The target is a DUF3850 domain-containing protein: MCTVHELKIGPMFFSEVLSGNKKAEFRINDREFKCGDFLMLREWEGEYTGNQFIVRITHILEVSNLVSDCSNWVMLSIEPINDQSASVKG

The starting antibody Fv, with its heavy (H:) and light (L:) chains each numbered sequentially: VH: QVQLVQSGAEVKKPGASVKVSCKASGYTFTTHPINWVRQAPRQGLEWMGMIRLKSGTTRYAQKFKDRVTMTRDTSTSTVYMELSSLRSEDTAVYYCAREGTYEGISIPFGYWGQGTLVTVSS VL: DIVMTQTPLSLSVTPGQPASISCRSSESLNPELRALLLYWYLHKPGQPPQLLIYLASNRFSGVPDRFSGSGSGTDFTLKISRVEAEDVGVYYCMQQINYLSTFGGGTKVEIK

The two are predicted to dock like this:
Amino acid sequence: MCTVHELKIGPMFFSEVLSGNKKAEFRINDREFKCGDFLMLREWEGEYTGNQFIVRITHILEVSNLVSDCSNWVMLSIEPINDQSASVKG
Amino acid sequence: QVQLVQSGAEVKKPGASVKVSCKASGYTFTTHPINWVRQAPRQGLEWMGMIRLKSGTTRYAQKFKDRVTMTRDTSTSTVYMELSSLRSEDTAVYYCAREGTYEGISIPFGYWGQGTLVTVSS
Amino acid sequence: DIVMTQTPLSLSVTPGQPASISCRSSESLNPELRALLLYWYLHKPGQPPQLLIYLASNRFSGVPDRFSGSGSGTDFTLKISRVEAEDVGVYYCMQQINYLSTFGGGTKVEIK
Repeated sequence: MCTVHELKIGPMFFSEVLSGNKKAEFRINDREFKCGDFLMLREWEGEYTGNQFIVRITHILEVSNLVSDCSNWVMLSIEPINDQSASVKG
Repeated sequence: QVQLVQSGAEVKKPGASVKVSCKASGYTFTTHPINWVRQAPRQGLEWMGMIRLKSGTTRYAQKFKDRVTMTRDTSTSTVYMELSSLRSEDTAVYYCAREGTYEGISIPFGYWGQGTLVTVSS
Repeated sequence: DIVMTQTPLSLSVTPGQPASISCRSSESLNPELRALLLYWYLHKPGQPPQLLIYLASNRFSGVPDRFSGSGSGTDFTLKISRVEAEDVGVYYCMQQINYLSTFGGGTKVEIK
């Protein structure tokens, strides 16, 4: 079973992931991200709003080879899992 | 330690309303929504809805949306659930619940209040 | 709306024998998403519900290894390899999508 990683995401970036415009996450690798794992992106606006969106990690770029002060940073390429309800009516 | 402490048992007549309180302690009150779940003798567990405590906005299960109102008072760290137009089938134990966290993952309904018995009888 | 259907409605089990509880979701969702959002709870009378299994197959803190969860497609199973007296209660599957939570109808487990 692939691992699920829970991450907070602000409303603006959350909206861009839902629309398909945002296809990457730039994060500190404070957990063992692997290709095929899932990100559970939970919308946060000073509180959890209850909105979430699940994406799959398709590729991981270790940024440390490019920037010396980013020794634990990764860029995660992400794609949505189809048939998700990301919007909340009401 | 996260604690959710509910108001005491109530007896109501059909057509009345009931308002159950849930006082939260042990964490920053507004960071996590509070959910309400009931257990009726013949119907099992039913999720009724949730309230976001910073904004005060709510999401209700379709079955209850015309009869339930959830509110909060941030100054007392207390959440309220009011169910109106009570019927005998609303006799149940009503729980407030908050998500928990285990090994970095959110766990739905990880913390529960002790439950409040509401009895609806003529 | 998702409907979670549990079978059986009740089980009467000899102590030490296995038990198996099924949960079926009414909606055809992506199988990976459904496995990510399925939970099992035990509700004992006079106590709040207790989480047993999260994300379909992971045991929660303090849950004995005699409990196991599995599932594929629309079908999920909770197994108890050897039922003990403390396992008596009503078992519920639950699925949560965007804070919309749906419980199954429950399965009562009793000792013969």

All structures here, and all verdicts on whether binding rises, falls or holds, are computed rather than measured.

## Mutant H:S55N

In CDR-H2, H:S55 hydrogen-bonds to the target's loop residue E47 through both backbone and side chain. How does H:S55N fare against the starting design, the first parent?

It is predicted to fare worse, so serine stays. The mutant cannot be placed reliably on the target, leaving its contacts unknown. The longer amide may be unable to reproduce the short hydroxyl's bond to E47.

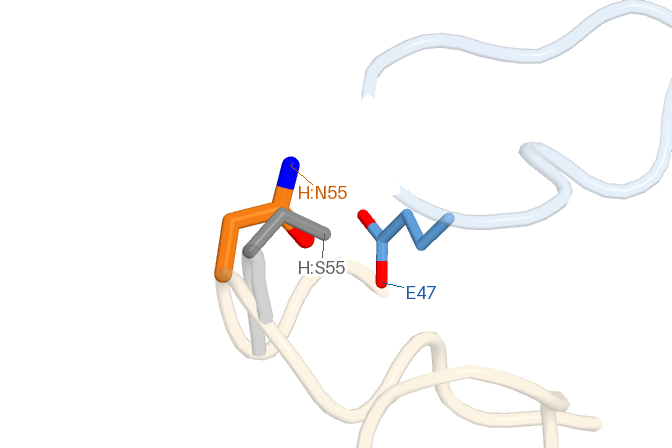
H:S55N beside target E47, with the old side chain in gray, the new one in orange and the target in blue. In every panel, a dashed line is a polar contact in that particular model; the discussion ignores those that don't recur across predictions.

## Mutant H:P33F

H:P33, in CDR-H1, only grazes target Y48. What is the verdict on H:P33F?

Neutral, by prediction, and the parent keeps proline. The phenylalanine lies against target Y48, T49 and G50, and hydrogen bonds appear elsewhere to target R42 and N82. However, H:T31 loses its backbone bond to Y48, and H:H32 its packing there. The gains and losses plausibly cancel.

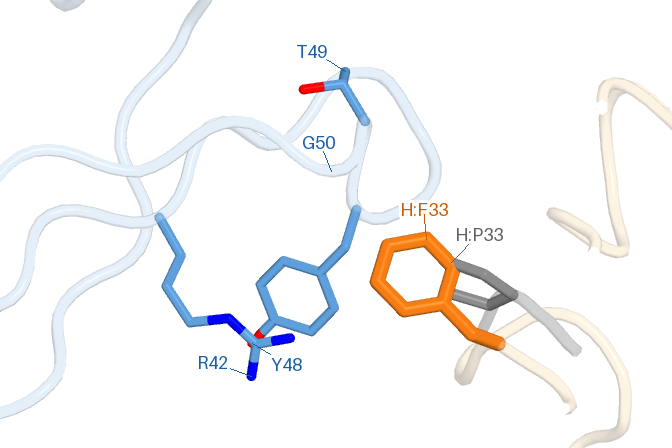
H:P33F with target R42, Y48, T49 and G50.

## Mutant L:L55W

L:L55, in CDR-L2, makes only glancing contact with target M1 and V4. Would the antibody bind better or worse after L:L55W?

Worse, the prediction says, so leucine remains. No dependable model of the complex emerges to explain this. One possibility is that tryptophan is too bulky, since a light contact need not mean there is room to spare.

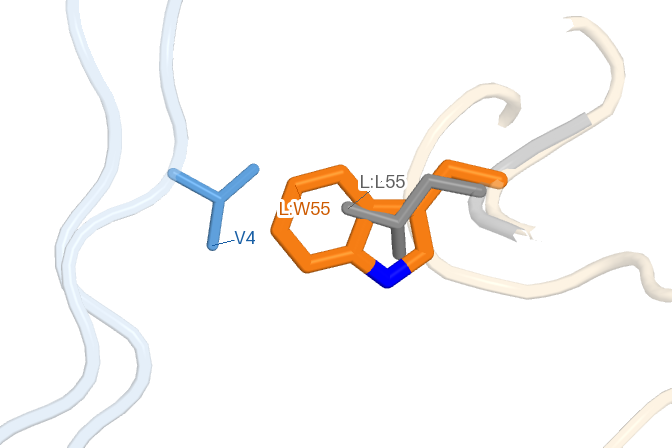
L:L55W with target V4.

## Mutant L:N98L

In CDR-L3, the side chain of L:N98 hydrogen-bonds to the target backbone at Q52 and S85. Is L:N98L likely to reinforce the interaction?

Yes, predicted binding improves, and this mutant becomes the parent. Leucine rests against target N51 and the helix residue F14. The antibody shifts, with L:Y99 trading its contact with target G50 for a backbone bond to N51, and L:E32 reaching target I81. Covering the nonpolar F14 ring, together with this repositioning, seems to outweigh the amide's hydrogen bonds.

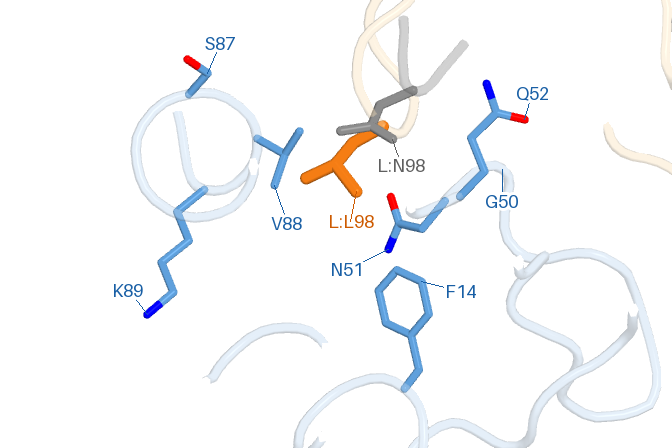
L:N98L with target residues including F14, G50, N51 and Q52.

## Mutant H:R52G

In the new parent, H:R52 of CDR-H2 forms salt bridges with target E45 and E47 and lies along E47 and T49. How does H:R52G compare?

Its computed binding is weaker, and arginine is retained. Glycine scarcely reaches E47, and L:L98 loses contact with target N51. A new bond from H:R59 to the backbone of target T49 apparently cannot make up for removing a positive charge from this acidic loop.

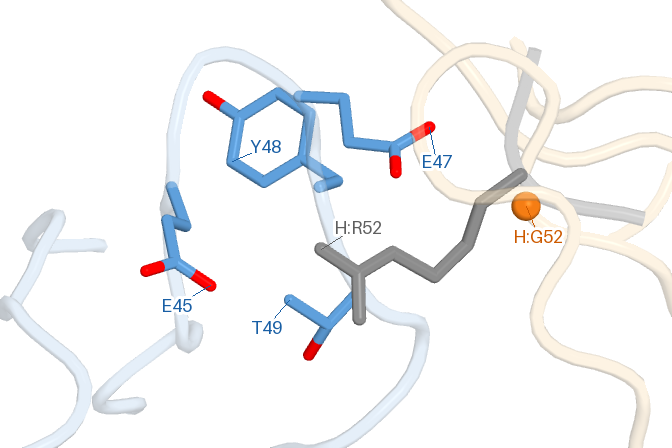
H:R52G with target E45, E47, Y48 and T49.

## Mutant H:P33V

H:P33 now sits against the target's Y48. Is H:P33V beneficial, detrimental or neutral?

Detrimental, as modelled, so the parent stands. Valine only brushes target Y48, T49 and G50, while H:K54 loses target G46 and L:L98 loses target N51. Valine may give up proline's fit and backbone restraint without the reach that lets phenylalanine compensate, although those two mutants have different parents.

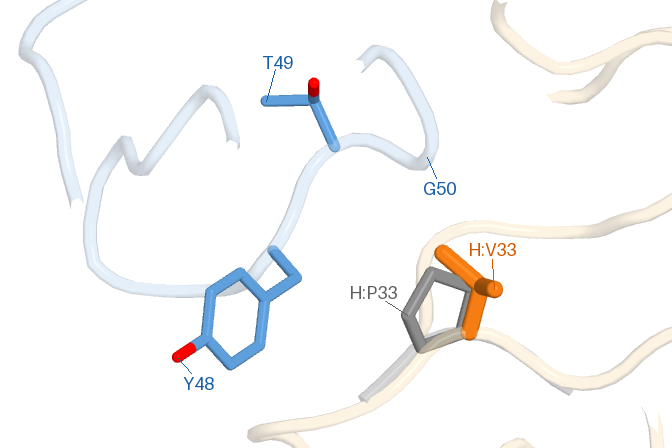
H:P33V with target Y48, T49 and G50.

## Mutant H:R52N

H:R52N puts a neutral amide in place of the arginine that pairs with target E45 and E47. Would binding be better or worse?

Far worse, by prediction, and the mutation is dropped. The complex has no trustworthy arrangement to inspect. Asparagine presumably lacks the length and charge to engage both glutamates, though that does not explain why it costs more than glycine.

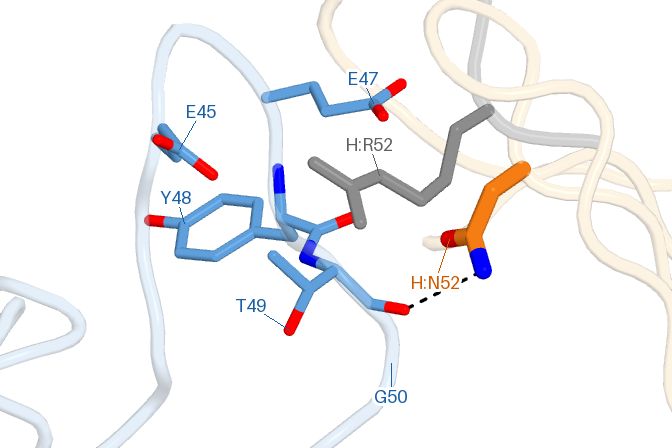
H:R52N with target E45, E47, Y48, T49 and G50.

## Mutant L:N30S

L:N30, in CDR-L1, touches target I81 in the starting design but has no consistent partner in the current parent. Is L:N30S likely to strengthen the interaction?

Yes, it is expected to, and the mutation is carried forward with L:N98L. Serine makes no lasting contact either, so the contacts do not explain the gain. An indirect effect on the shape of CDR-L1 is possible.

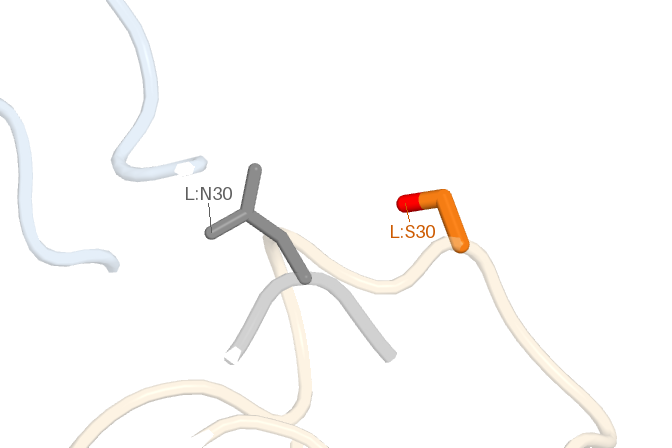
L:N30S, with the parent laid onto the mutant's pose and no target residue near enough to draw.

## Mutant H:S106I

In CDR-H3, H:S106 hydrogen-bonds to the target's strand residue E6 through backbone and hydroxyl, and leans on target R42. How does H:S106I fare?

Far worse in the computed comparison, so serine is kept. Isoleucine meets target M40, R42 and Q52, but the antibody moves and both bonds to E6 disappear. This spot appears to need a small polar residue more than it needs extra nonpolar surface.

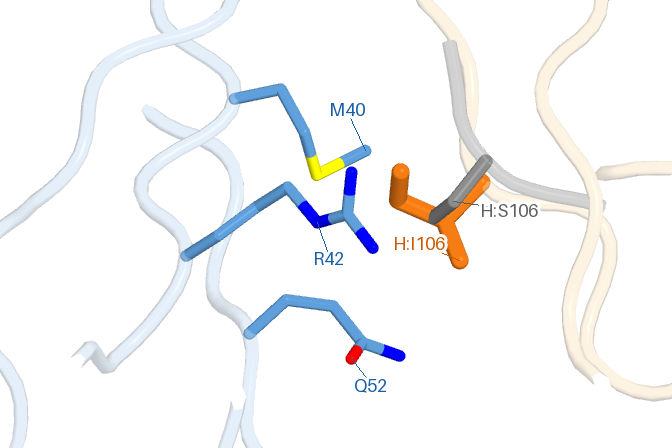
H:S106I with target M40, R42 and Q52, the parent laid onto the mutant's pose.

## Mutant H:E103K

H:E103, also in CDR-H3, hardly contacts target G90. What is the verdict on reversing its charge with H:E103K?

Beneficial, according to the prediction, and the mutation joins the parent. Lysine settles against G90. Elsewhere, L:L37 and the backbone of L:L98 engage target Q52, which loses its bond to L:Q96, and L:Y99 regains target G50. Because G90 ends the modelled chain, a positive charge may suit its terminal carboxylate, although no salt bridge is seen.

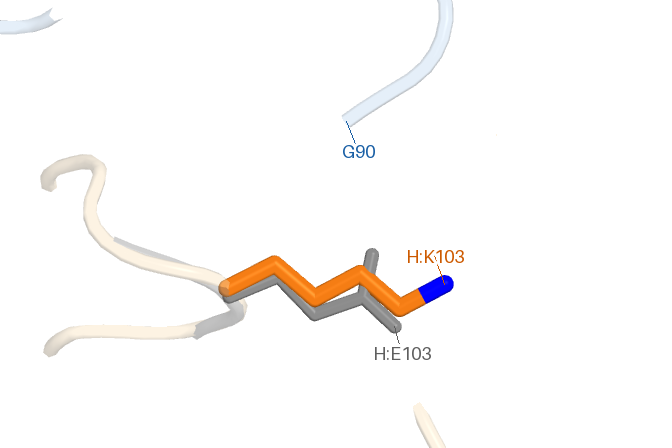
H:E103K with target G90.

## Mutant H:I105H

H:I105 of CDR-H3 makes a nonpolar contact with V4 on a target strand. Would the antibody bind better or worse after H:I105H?

Much worse, as predicted, and isoleucine stays. Histidine still touches V4, but the antibody repositions, separating H:K103 from target G90 and both L:E32 and L:L33 from target F53. A flat, polar ring probably fits against valine less well than a branched hydrocarbon does.

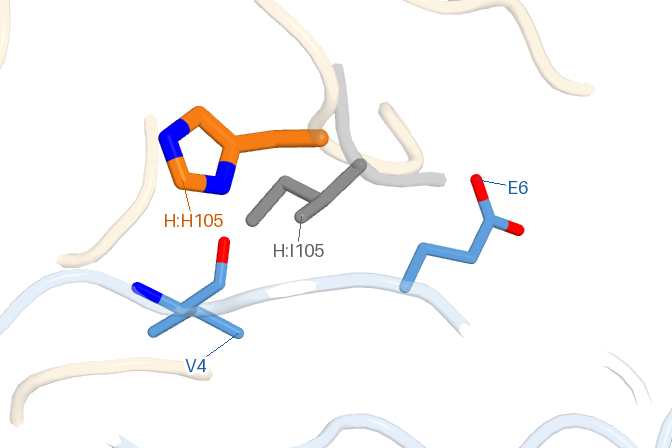
H:I105H with target V4 and E6.

## Mutant L:L98Q

L:L98 contacts target F14 and N51, and its backbone bonds to target Q52. Is L:L98Q likely to reinforce the interaction?

No, it is predicted to undermine it, so leucine is retained. Glutamine keeps N51 but loses F14 and the backbone bond. L:Q96 regains its bond to Q52, while L:L36 parts from target F38 and L:N58 from target V88. With both asparagine and glutamine trailing leucine, nonpolar contact with F14 looks like the useful feature.

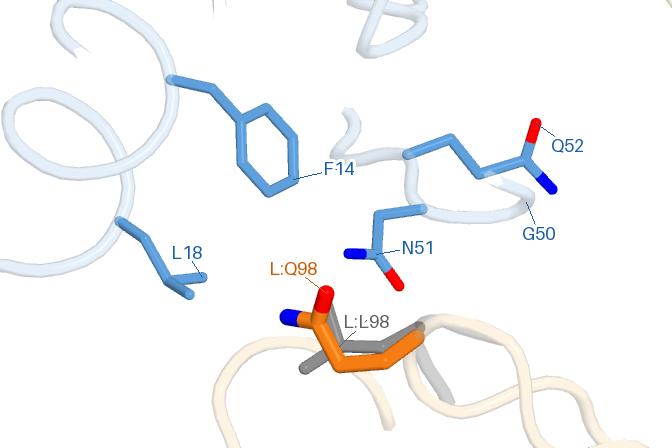
L:L98Q with target F14, L18, G50, N51 and Q52.

## Mutant H:K103M

H:K103 lies against target G90, and H:K103M offers a similarly long side chain without the charge. How does this mutant compare with the parent?

Its predicted binding is far weaker, and lysine remains. Methionine finds no stable partner, and as the antibody shifts, L:A35 and L:L36 lose target I81 and L:L37 loses target Q52. This suggests that lysine contributes through its charged tip, beyond simply replacing the original acid.

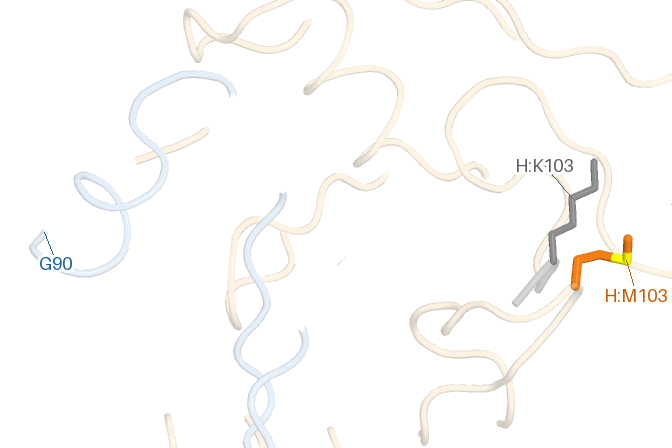
H:K103M with target G90.

## Mutant H:I105R

H:I105 rests on target V4, near the acidic E6. Is H:I105R beneficial, detrimental or neutral?

Strongly detrimental in the model, so the parent is unchanged. Arginine only skims V4 and E6. In the shifted complex, L:E32 gains a salt bridge to target R56 and L:L33 reaches target I54 and I81, but both leave target F53, and H:K103 leaves G90. As with histidine, a polar group seems a poor substitute for compact nonpolar packing.

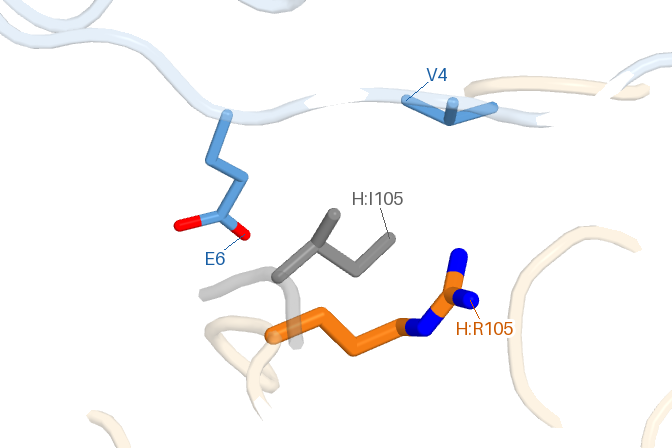
H:I105R with target V4 and E6.

## Mutant H:R52H

H:R52 bridges target E45 and E47 while lying against E47 and T49. Is H:R52H likely to strengthen the interaction?

No, it is expected to weaken it greatly, and arginine stays. Histidine preserves the packing but neither salt bridge. The antibody moves, bringing L:Y99 to target R42, Y48 and T49, while H:T31 and H:P33 lose their hold on Y48 and H:L53 its backbone bond to E47. Shorter and mostly uncharged, histidine probably cannot anchor the acidic loop.

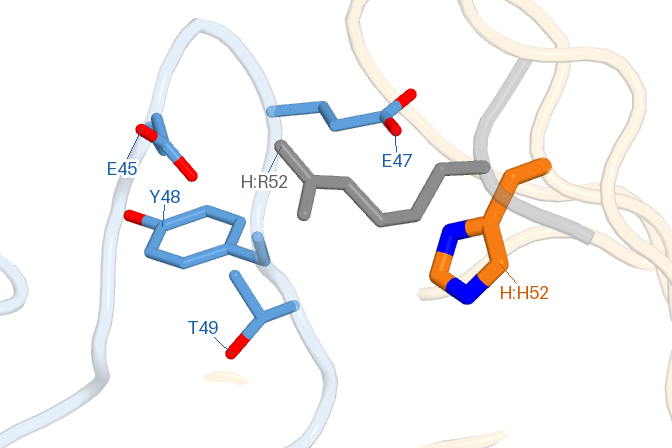
H:R52H with target E45, E47, Y48 and T49.

## What the predictions favor

The best design carries L:N98L, L:N30S and H:E103K. It is predicted to bind far better than the starting design, with a confidently modelled interface.

Its sequence is: VH: QVQLVQSGAEVKKPGASVKVSCKASGYTFTTHPINWVRQAPRQGLEWMGMIRLKSGTTRYAQKFKDRVTMTRDTSTSTVYMELSSLRSEDTAVYYCAREGTYKGISIPFGYWGQGTLVTVSS VL: DIVMTQTPLSLSVTPGQPASISCRSSESLSPELRALLLYWYLHKPGQPPQLLIYLASNRFSGVPDRFSGSGSGTDFTLKISRVEAEDVGVYYCMQQILYLSTFGGGTKVEIK

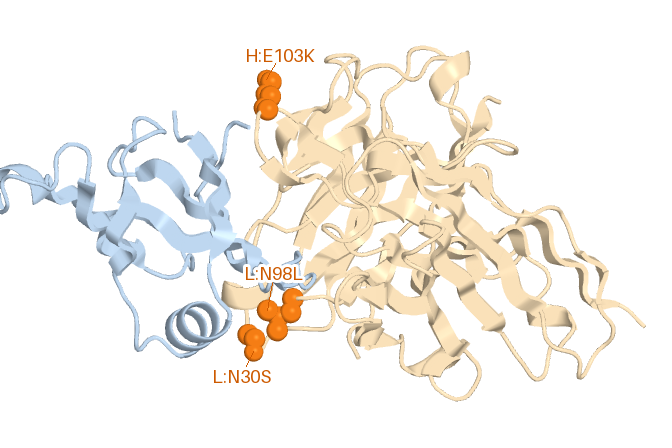
The whole final complex, with the target in pale blue, the antibody in pale orange and the side chains that differ from the start as orange spheres.

Along the target loop from W44 to G50, the predictions favor arginine at H:52 to pair with E45 and E47, and serine at H:55 to hydrogen-bond with E47. Backbone bonds from H:T31, H:L53 and H:K54 also hold this loop. Proline suits H:33, where phenylalanine is about equal in the starting design and valine is unfavorable in a later parent.

CDR-H3 does best with a branched, nonpolar isoleucine at H:105 against target V4, a small serine at H:106 beside target E6 and R42, and a positive lysine at H:103 near target G90. H:E99 adds a salt bridge to R42, though no mutant tests it.

On the light chain, the predictions favor nonpolar leucine at L:98 against target F14 and N51, leucine over tryptophan at L:55, and serine at L:30 for reasons the contacts leave open. Neighboring CDR-L1 residues, also untested, cover the target's nonpolar F38, F53, I54 and I81.

The changes to avoid are removing the positive charge at H:52 or H:103, putting polar side chains at H:105 or L:98, and adding bulk at H:55, H:106 or L:55. In these models, new contacts seldom repay the loss of a well-matched charge, hydrogen bond or nonpolar fit.